Substitutions in a nanobody against a bacterial CopG domain protein

The starting design is a nanobody (VHH) of 119 residues, and it does not settle into any reliably modelled position on its target. That target is a bacterial ribbon-helix-helix protein CopG domain-containing protein, of which the sequence here may be a single domain. All the structures and effects on binding described below are computed, and none has been measured.

Target sequence: MEAVGLLRKIAQELQLTEEDLIRQGLRAFLEQRIRELRAEWIEITGRYGVAGVEEMEARYREGTLKEADTWRDLQRLDRLEYQIEQLQRLLETLS

Starting design: EVQLVESGGGVVQPGGSLRLSCAASGFTFSTAYMHWVRQAPGKGPEWVSSILGYTGFTLYADSVKGRFTISRDNSKNTLYLQMNSLRPEDTALYYCAKEKERRQDFDYSSQGTLVTVSS

The two are predicted to dock like this:
């Protein structure tokens, strides 16, 4: 079944306009993706006792973290904050 | 297709300096996570330095910290490694590398550039 036909059928069954179903569905999808990324962000920040990328970077400047052992986690944290920010921007366009 | 081409290697005396370049194409360079890796004769690869894609924060192996500087010029799609105070143990084939976004694998040059530090 094509996505357009499925959308129309579901919207009818739920007594929603197609537009409302699309908006609600996209919002739910974006919120779930953000939640998944935040779970990983929490795991990494909790491991190092930091509030985010900037504080973790400060730990390197202070000499309290060794780059060789931890650089992959910093790289992942950097990527996570960017991705969450981009998804939040998309979520705002649905308001 | 990802392409990474290293240059700037050569023979230098201990205490000398070299600047390596890595010309990049086939991907969005400005947000890529870029790395330098080296391989001494008869040894496995050794991570040297990284520059983060979004914050641009730089990281170094203990063996090179204070002597090497990683940088990039996004207008030229070029990664650099400034190597100062070179030692004989820095002798190696140097590669630049790009990490795949969805995996922790590297796309890396097939070529590398040779640095030889000897008196």
């Amino acid at each position: 079944m094509e996505a357009v036909g499925l959308l129309r059928k579901i919207a009818q069954e739920l007594q929603l306009t197609e537009e409302d179903l699309i908006r609600q569905g996209l919002r739910a999808f974006l919120e779930q993706r953000i939640r998944e990324l935040r779970a990983e962000w929490i795991e990494i920040t909790g491991r190092y006792g930091v509030a985010g990328v900037e504080e973790m970077e400060a730990r390197y400047r202070e000499g309290t973290l060794k780059e060789a052992d931890t650089w992959r986690d910093l790289q992942r944290l950097d990527r996570l904050e960017y991705q969450i920010e981009q998804l939040q921007r998309l979520l705002e366009t649905l308001s | 297709e990802v392409q990474l081409v290293e240059s700037g290697g050569g023979v230098v005396q201990p205490g000398g300096s070299l600047r390596l370049s890595c010309a990049a194409s086939g991907f969005t360079f400005s947000t890529a996570y870029m790395h330098w890796v080296r391989q001494a004769p008869g040894k496995g690869p050794e991570w040297v330095s990284s520059i983060l894609g979004y914050t641009g924060f730089t990281l170094y192996a203990d063996s090179v910290k204070g002597r090497f500087t990683i940088s990039r010029d996004n207008s030229k799609n070029t990664l650099y490694l400034q190597m100062n105070s070179l030692r004989p143990e820095d002798t190696a084939l140097y590669y630049c590398a790009k990490e795949k976004e969805r995996r922790q694998d590297f796309d890396y040059s097939s070529q590398g550039t040779l640095v030889t530090v000897s008196s």

Residues are numbered sequentially along each chain, not by an antibody scheme. Every substitution is in the binder, and each design is built on, and compared with, the incumbent, meaning the best design so far.

The first design, Y33L/L52V, ranks worse than the start. It replaces an aromatic ring in CDR1 with leucine and shortens a hydrophobic side chain in CDR2. Neither version has a dependable placement on the target, so contacts cannot explain the result.

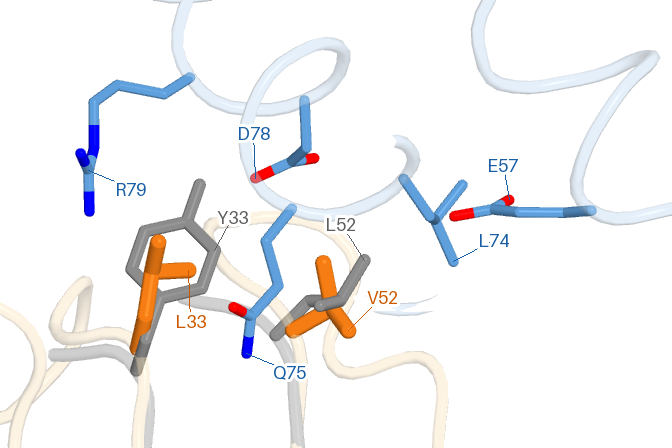
Y33L/L52V is shown with the old side chains in gray, the new ones in orange, and target E57, L74, Q75, D78 and R79 in blue. These views use one predicted model apiece and draw its polar contacts as dashes; only those that persist from model to model count as bonds in the text.

Y54E/T55N is predicted to be harmful. Both substitutions lie in CDR2, where a tyrosine ring gives way to a negative charge and a branched threonine to an amide. The loop becomes more polar, but its position on the target remains uncertain, and the effects of the two changes cannot be separated.

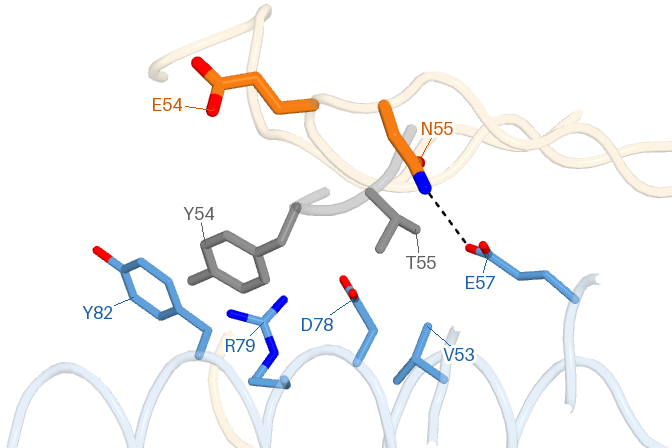
Y54E/T55N is shown with target V53, E57, D78, R79 and Y82.

With Y33R/Y54F, the nanobody is predicted to bind worse. Position 33 takes a long, positively charged side chain, while position 54 keeps its ring and loses its hydroxyl. Again there is no trustworthy interface from which to read a cause.

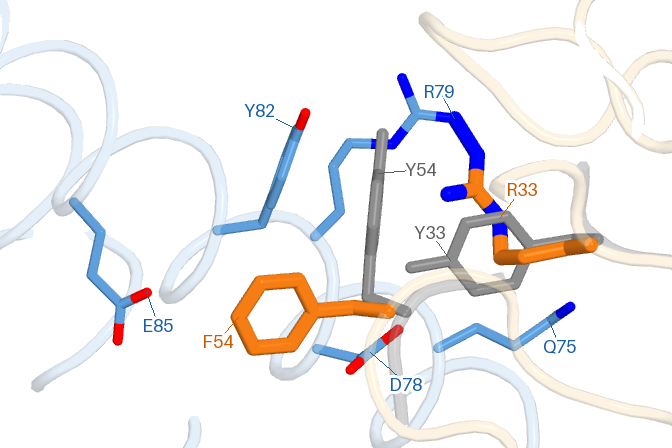
Y33R/Y54F appears beside target Q75, D78, R79, Y82 and E85.

Y54P ranks worse than the incumbent. Proline removes both the aromatic ring and a backbone hydrogen-bond donor, and it restricts the shape of CDR2. Any of these could matter, but the modelled complex is too uncertain to say which.

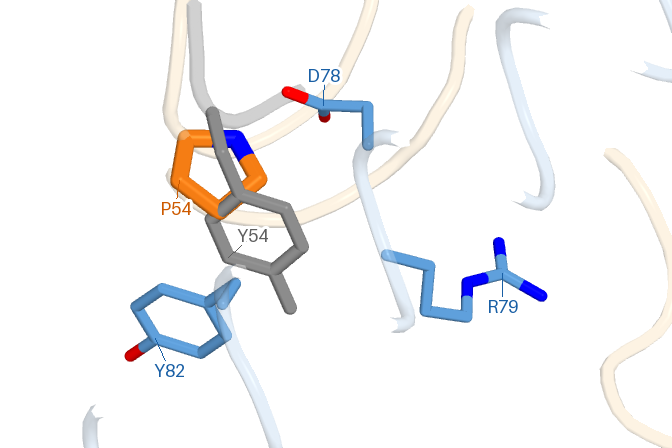
Y54P is drawn with target D78, R79 and Y82.

L59R is predicted to be harmful. It puts a charge in place of a hydrophobic side chain on the strand that follows CDR2. The binder still finds no definite position, so the loss goes unexplained and the starting design remains the incumbent.

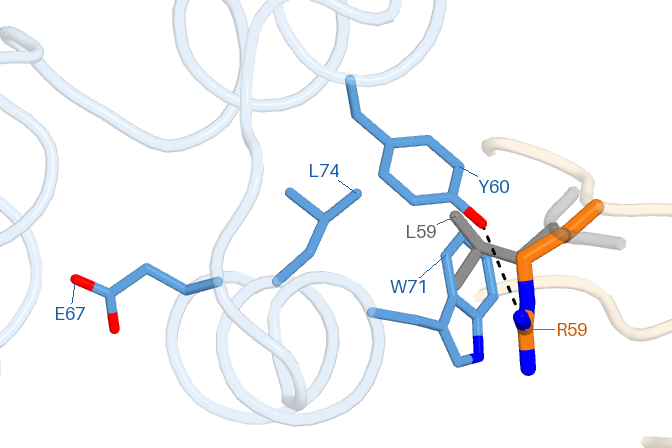
L59R is shown with target Y60, E67, W71 and L74.

Y33S/R103S ranks far better and becomes the incumbent, so both serines are carried forward. The nanobody now has a well-defined place on a largely helical surface of the target. S33 only grazes target Q75 and D78, and S103, in CDR3, makes no lasting contact. Since the serines add so little themselves, the gain probably comes from removing an obstacle. Tyrosine may be too bulky to sit against the helix, or arginine may be repelled by target R72, R76 and R79. The substitutions arrive together, so neither can take the credit alone.

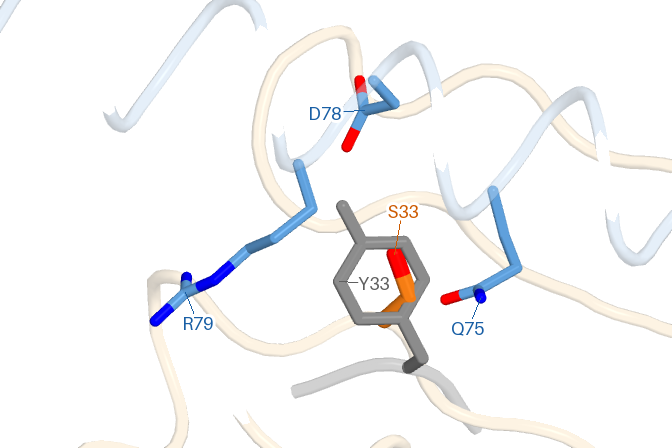
Y33S is shown with target Q75, D78 and R79.

E101A is predicted to be harmless, ranking about level with the incumbent, and is not kept. In CDR3, E101 forms a salt bridge with target R79 and a backbone hydrogen bond to target R76. Alanine retains only a light touch on R79, and the backbone hydrogen bond from binder G53 to target D78 also disappears. The contacts alone would suggest a penalty. Perhaps the salt bridge gains little more than it costs to draw the charges away from water.

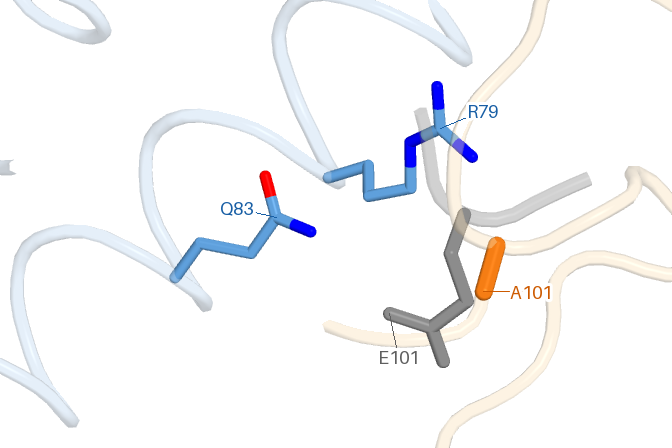
E101A appears with target R79 and Q83.

The design carrying S33P/Y108A is predicted to bind far worse. In the incumbent, S33 lies lightly against target Q75 and D78, while Y108, at the end of CDR3, has no persistent target contact. After the substitutions, the binder can no longer be placed reliably. Proline might distort the CDR1 backbone, or losing the tyrosine might unsettle CDR3, and this design cannot distinguish the two.

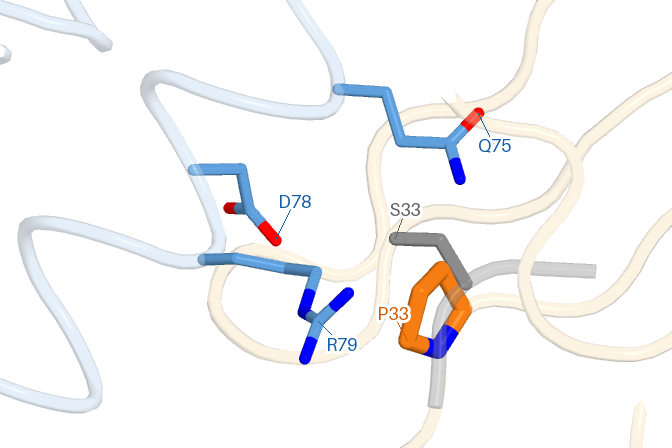
S33P is drawn with target Q75, D78 and R79.

F106S leaves the ranking essentially unchanged, and the incumbent stays. F106, in CDR3, rests against target W71 and R72, whereas serine just brushes R72. Binder H35 also stops packing against target Q75. The phenyl ring therefore seems to give little net benefit, even though it sits in the interface.

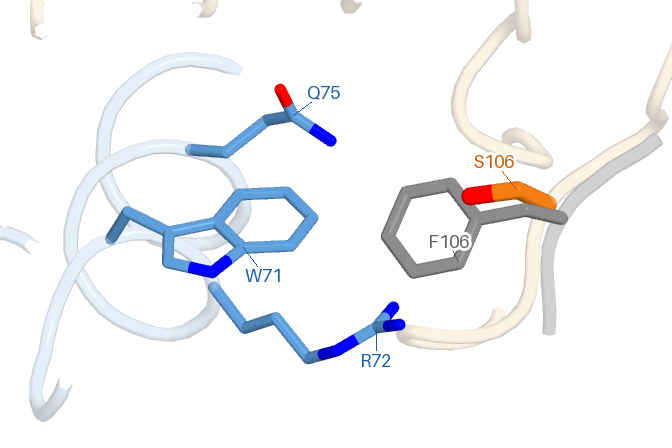
F106S is shown with target W71, R72 and Q75.

L59R, now made on the Y33S/R103S background, ranks worse. Leucine nestles among target Y60, E67, W71 and L74, a mostly hydrophobic patch. Arginine keeps contact with target Y60 and E67 and forms salt bridges with target E57 and E67, but it leaves W71 and L74. CDR2 contacts shift too: binder T55 gives up its hydrogen bond and packing with target E57 and leans on target D78, while binder F57 leaves target Y60 for target V53 and E54. The new charge pairs apparently do not repay the lost hydrophobic fit and the disturbance to the loop.

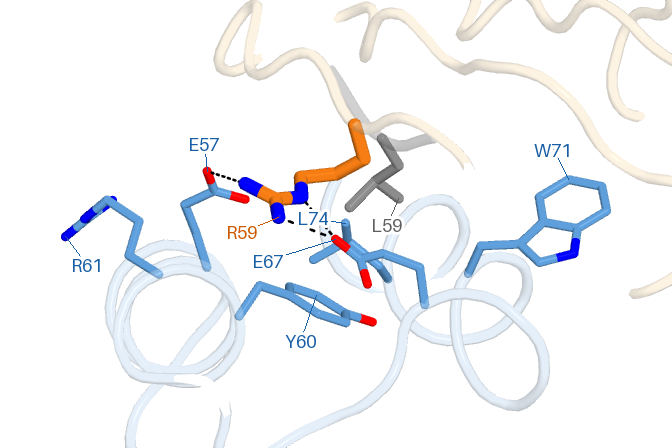
L59R appears with target E57, Y60, R61, E67, W71 and L74.

S33L is predicted to be very harmful. Serine's slight contact with target Q75 and D78 gives way to a complex with no dependable arrangement at all. Because S103 is still present, this design shows that position 33 matters in its own right. The likely reason is limited room against the helix, which fits the uncertain placement of the designs with tyrosine or arginine here. Proline, though compact, brings a rigid ring that may fit no better.

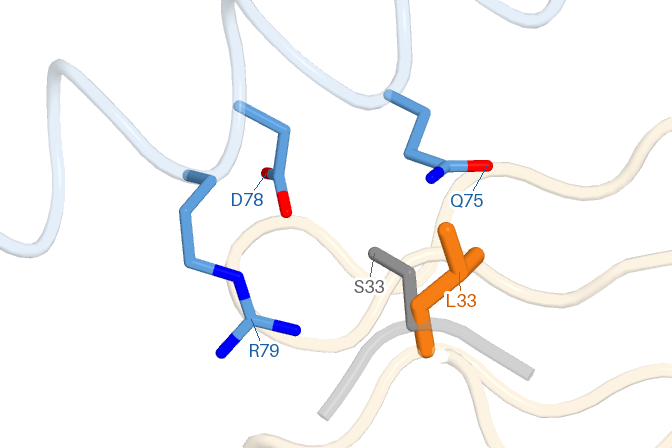
S33L is shown with target Q75, D78 and R79.

With E101D, the design ranks about the same, and glutamate is retained. The shorter aspartate preserves both the salt bridge with target R79 and the backbone hydrogen bond to target R76. Taken with the alanine result, this suggests that neither the length nor the charge of this side chain is critical.

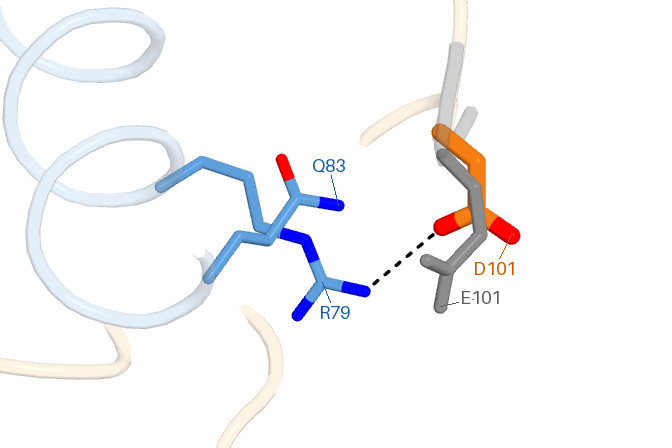
E101D is drawn with target R79 and Q83.

F106K is predicted to be harmless but brings no gain, so it is not carried forward. The ring's contacts with target W71 and R72 vanish, and lysine finds no stable partner on the target. Its flexible, charged side chain may simply turn toward water. As with serine, losing the phenylalanine has no evident cost.

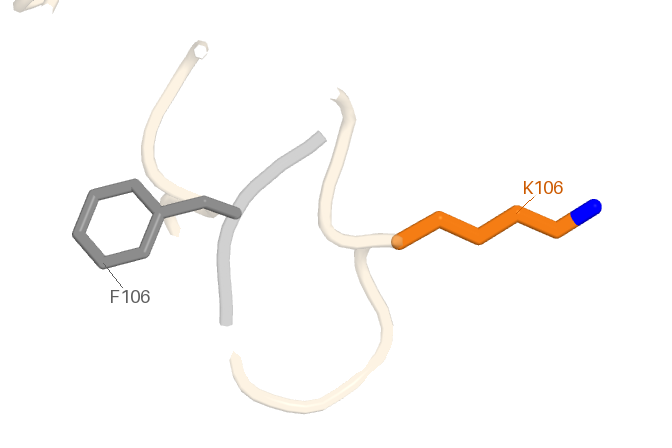
F106K is shown with the old binder laid onto the new pose, and no target residue is near enough to be drawn.

L59Y ranks worse than the incumbent. Tyrosine touches the same target residues as leucine, namely Y60, E67, W71 and L74, and adds a hydrogen bond to the backbone of W71. Nearby, however, binder T55 loses its hydrogen bond and packing with target E57, and binder F57 moves from target Y60 to target V53 and E54. Arginine causes much the same rearrangement, which suggests that a longer side chain at 59 pushes CDR2 out of its preferred seat, however attractive its own contacts look.

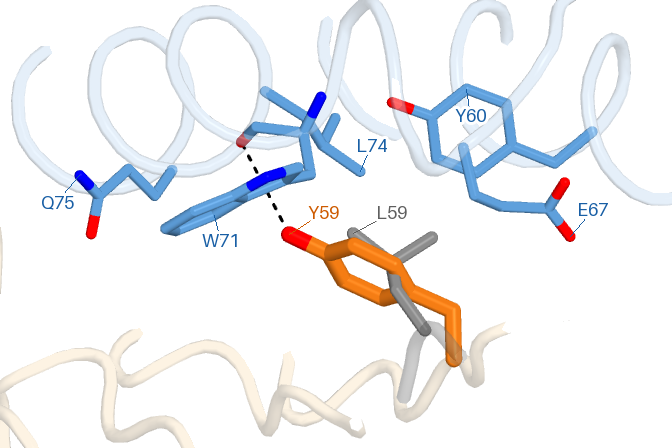
L59Y is shown with target Y60, E67, W71, L74 and Q75.

The S50F design is predicted to bind worse. Serine, on the strand leading into CDR2, scarcely reaches target W71, while phenylalanine presses against both W71 and L74. Binder H35 trades packing on target Q75 for a hydrogen bond to it, and binder Q104 gains contact with target R72. Meanwhile the binder's framework residue W47 comes away from target E67 and A68. The ring may overfill the space and prop open that edge of the interface.

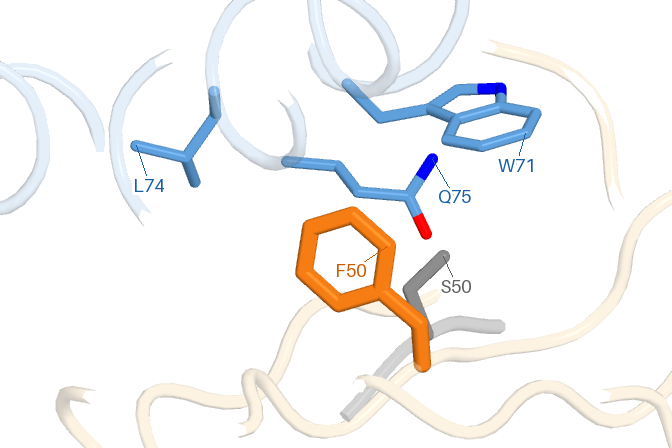
S50F appears with target W71, L74 and Q75.

F106I is predicted to be helpful, and the design becomes the incumbent. Isoleucine keeps the contact with target W71 and drops the one with target R72. Along the loop, binder Q104 gains a hydrogen bond to target D73 and a backbone hydrogen bond to target Q75. Since serine and lysine rank level with phenylalanine, neither touching W71 nor removing the ring is enough to explain the gain. More plausibly, the compact, branched isoleucine favors a CDR3 shape that lets Q104 engage.

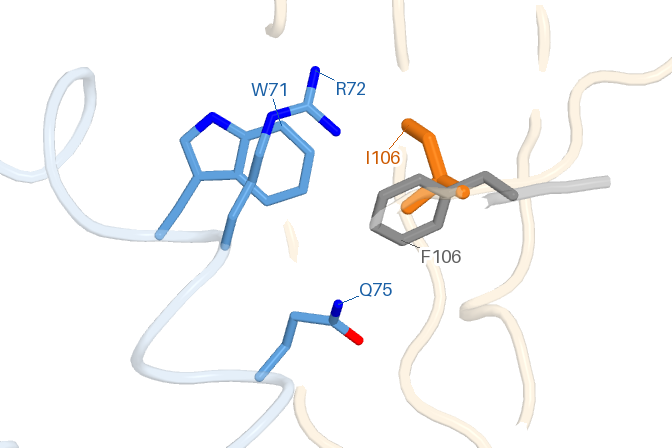
F106I is drawn with target W71, R72 and Q75.

T31L/L59Y ranks far worse. In CDR1, T31 lies against target Y82 and makes a backbone hydrogen bond to target R79, and leucine keeps only the Y82 contact. Tyrosine at 59 still meets target Y60, E67 and L74 but loses W71. Also gone are the backbone hydrogen bond from binder Y60 to target E67 and the salt bridge between binder E101 and target R79. L59Y alone is unfavorable on the previous incumbent and probably contributes here, but the share due to T31L is unknown.

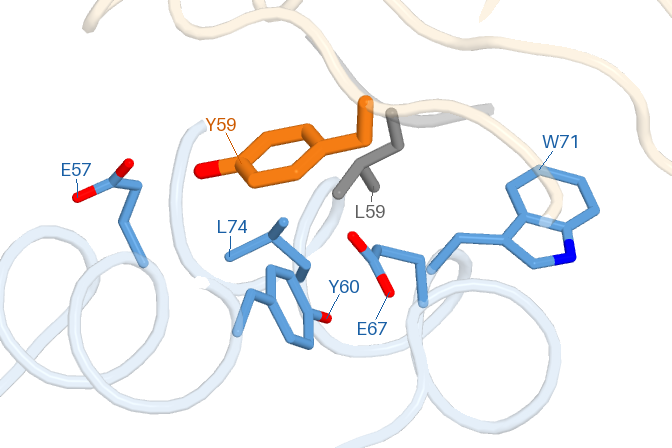
L59Y is shown with target E57, Y60, E67, W71 and L74.

With S50L, the nanobody is predicted to bind better, and the substitution is kept. Serine only skims target W71, and leucine makes similarly light contact with W71 and Q75. More changes around it: binder S33 and E99 now pack against target Q75, and binder Q104 against target R72. In exchange, binder H35 loses its packing on target Q75, T55 a hydrogen bond to target D78, and F57 its contact with target L74. Unlike phenylalanine, leucine leaves binder W47 seated on target E67 and A68. It may fill spare room without forcing the surfaces apart, although such mixed changes do not establish a single cause.

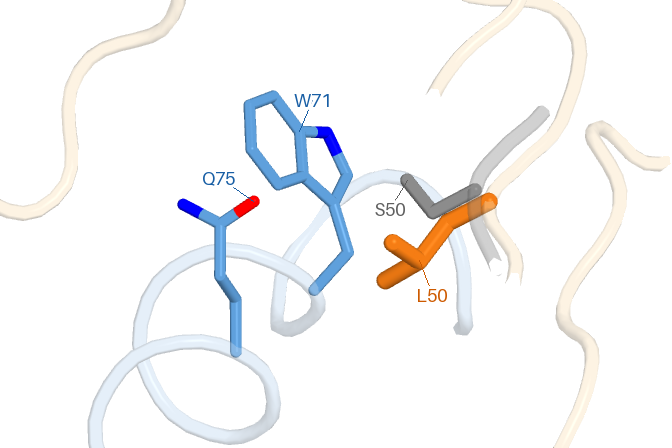
S50L appears with target W71 and Q75.

The best design overall is Y33S/S50L/R103S/F106I, which ranks far better than the start and has a confidently predicted interface.

Final design: EVQLVESGGGVVQPGGSLRLSCAASGFTFSTASMHWVRQAPGKGPEWVSLILGYTGFTLYADSVKGRFTISRDNSKNTLYLQMNSLRPEDTALYYCAKEKERSQDIDYSSQGTLVTVSS

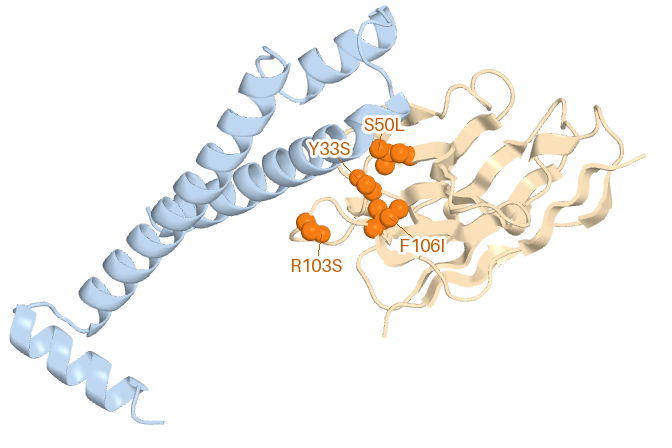
The whole final complex is shown with the target in pale blue, the binder in pale orange, and the side chains of Y33S/S50L/R103S/F106I as orange spheres.

The predictions favor a binder that covers the hydrophobic patch around target W71 and L74 with side chains of well-matched size. Binder H35, W47, L59 and I106 gather around W71, while L52 and L59 cover L74, and F57 lies against target E57, Y60 and R61. Medium-sized aliphatic residues do best among those tried here: leucine at 59, leucine at 50 and isoleucine at 106. Position 33, facing target Q75 and D78, favors a small serine. Serine at 103 accompanies it, though its separate value is untested.

Polar and aromatic contacts surround this core in the model. Binder G53, Y54 and T55 make backbone hydrogen bonds to target D78, and T55 also bonds to target E57. Binder Y54 lies along target E81, Y82 and E85, with T31 joining it against Y82. In CDR3, E99 pairs with target R79 and Q104 bonds to target D73 and Q75, while binder D62 and K65 form salt bridges with target K66 and E67, respectively. Most of these positions are never varied alone, so their individual weights are unknown. Position 101 accepts glutamate, aspartate or alanine about equally.

The predictions disfavor bulk at 33, and possibly proline there, as well as phenylalanine at 50, proline at 54, and arginine or tyrosine at 59. Against this target, they favor a side chain that fits its space and keeps binder W47, T55 and F57 seated over one that adds a salt bridge, a hydrogen bond or extra packing at their expense.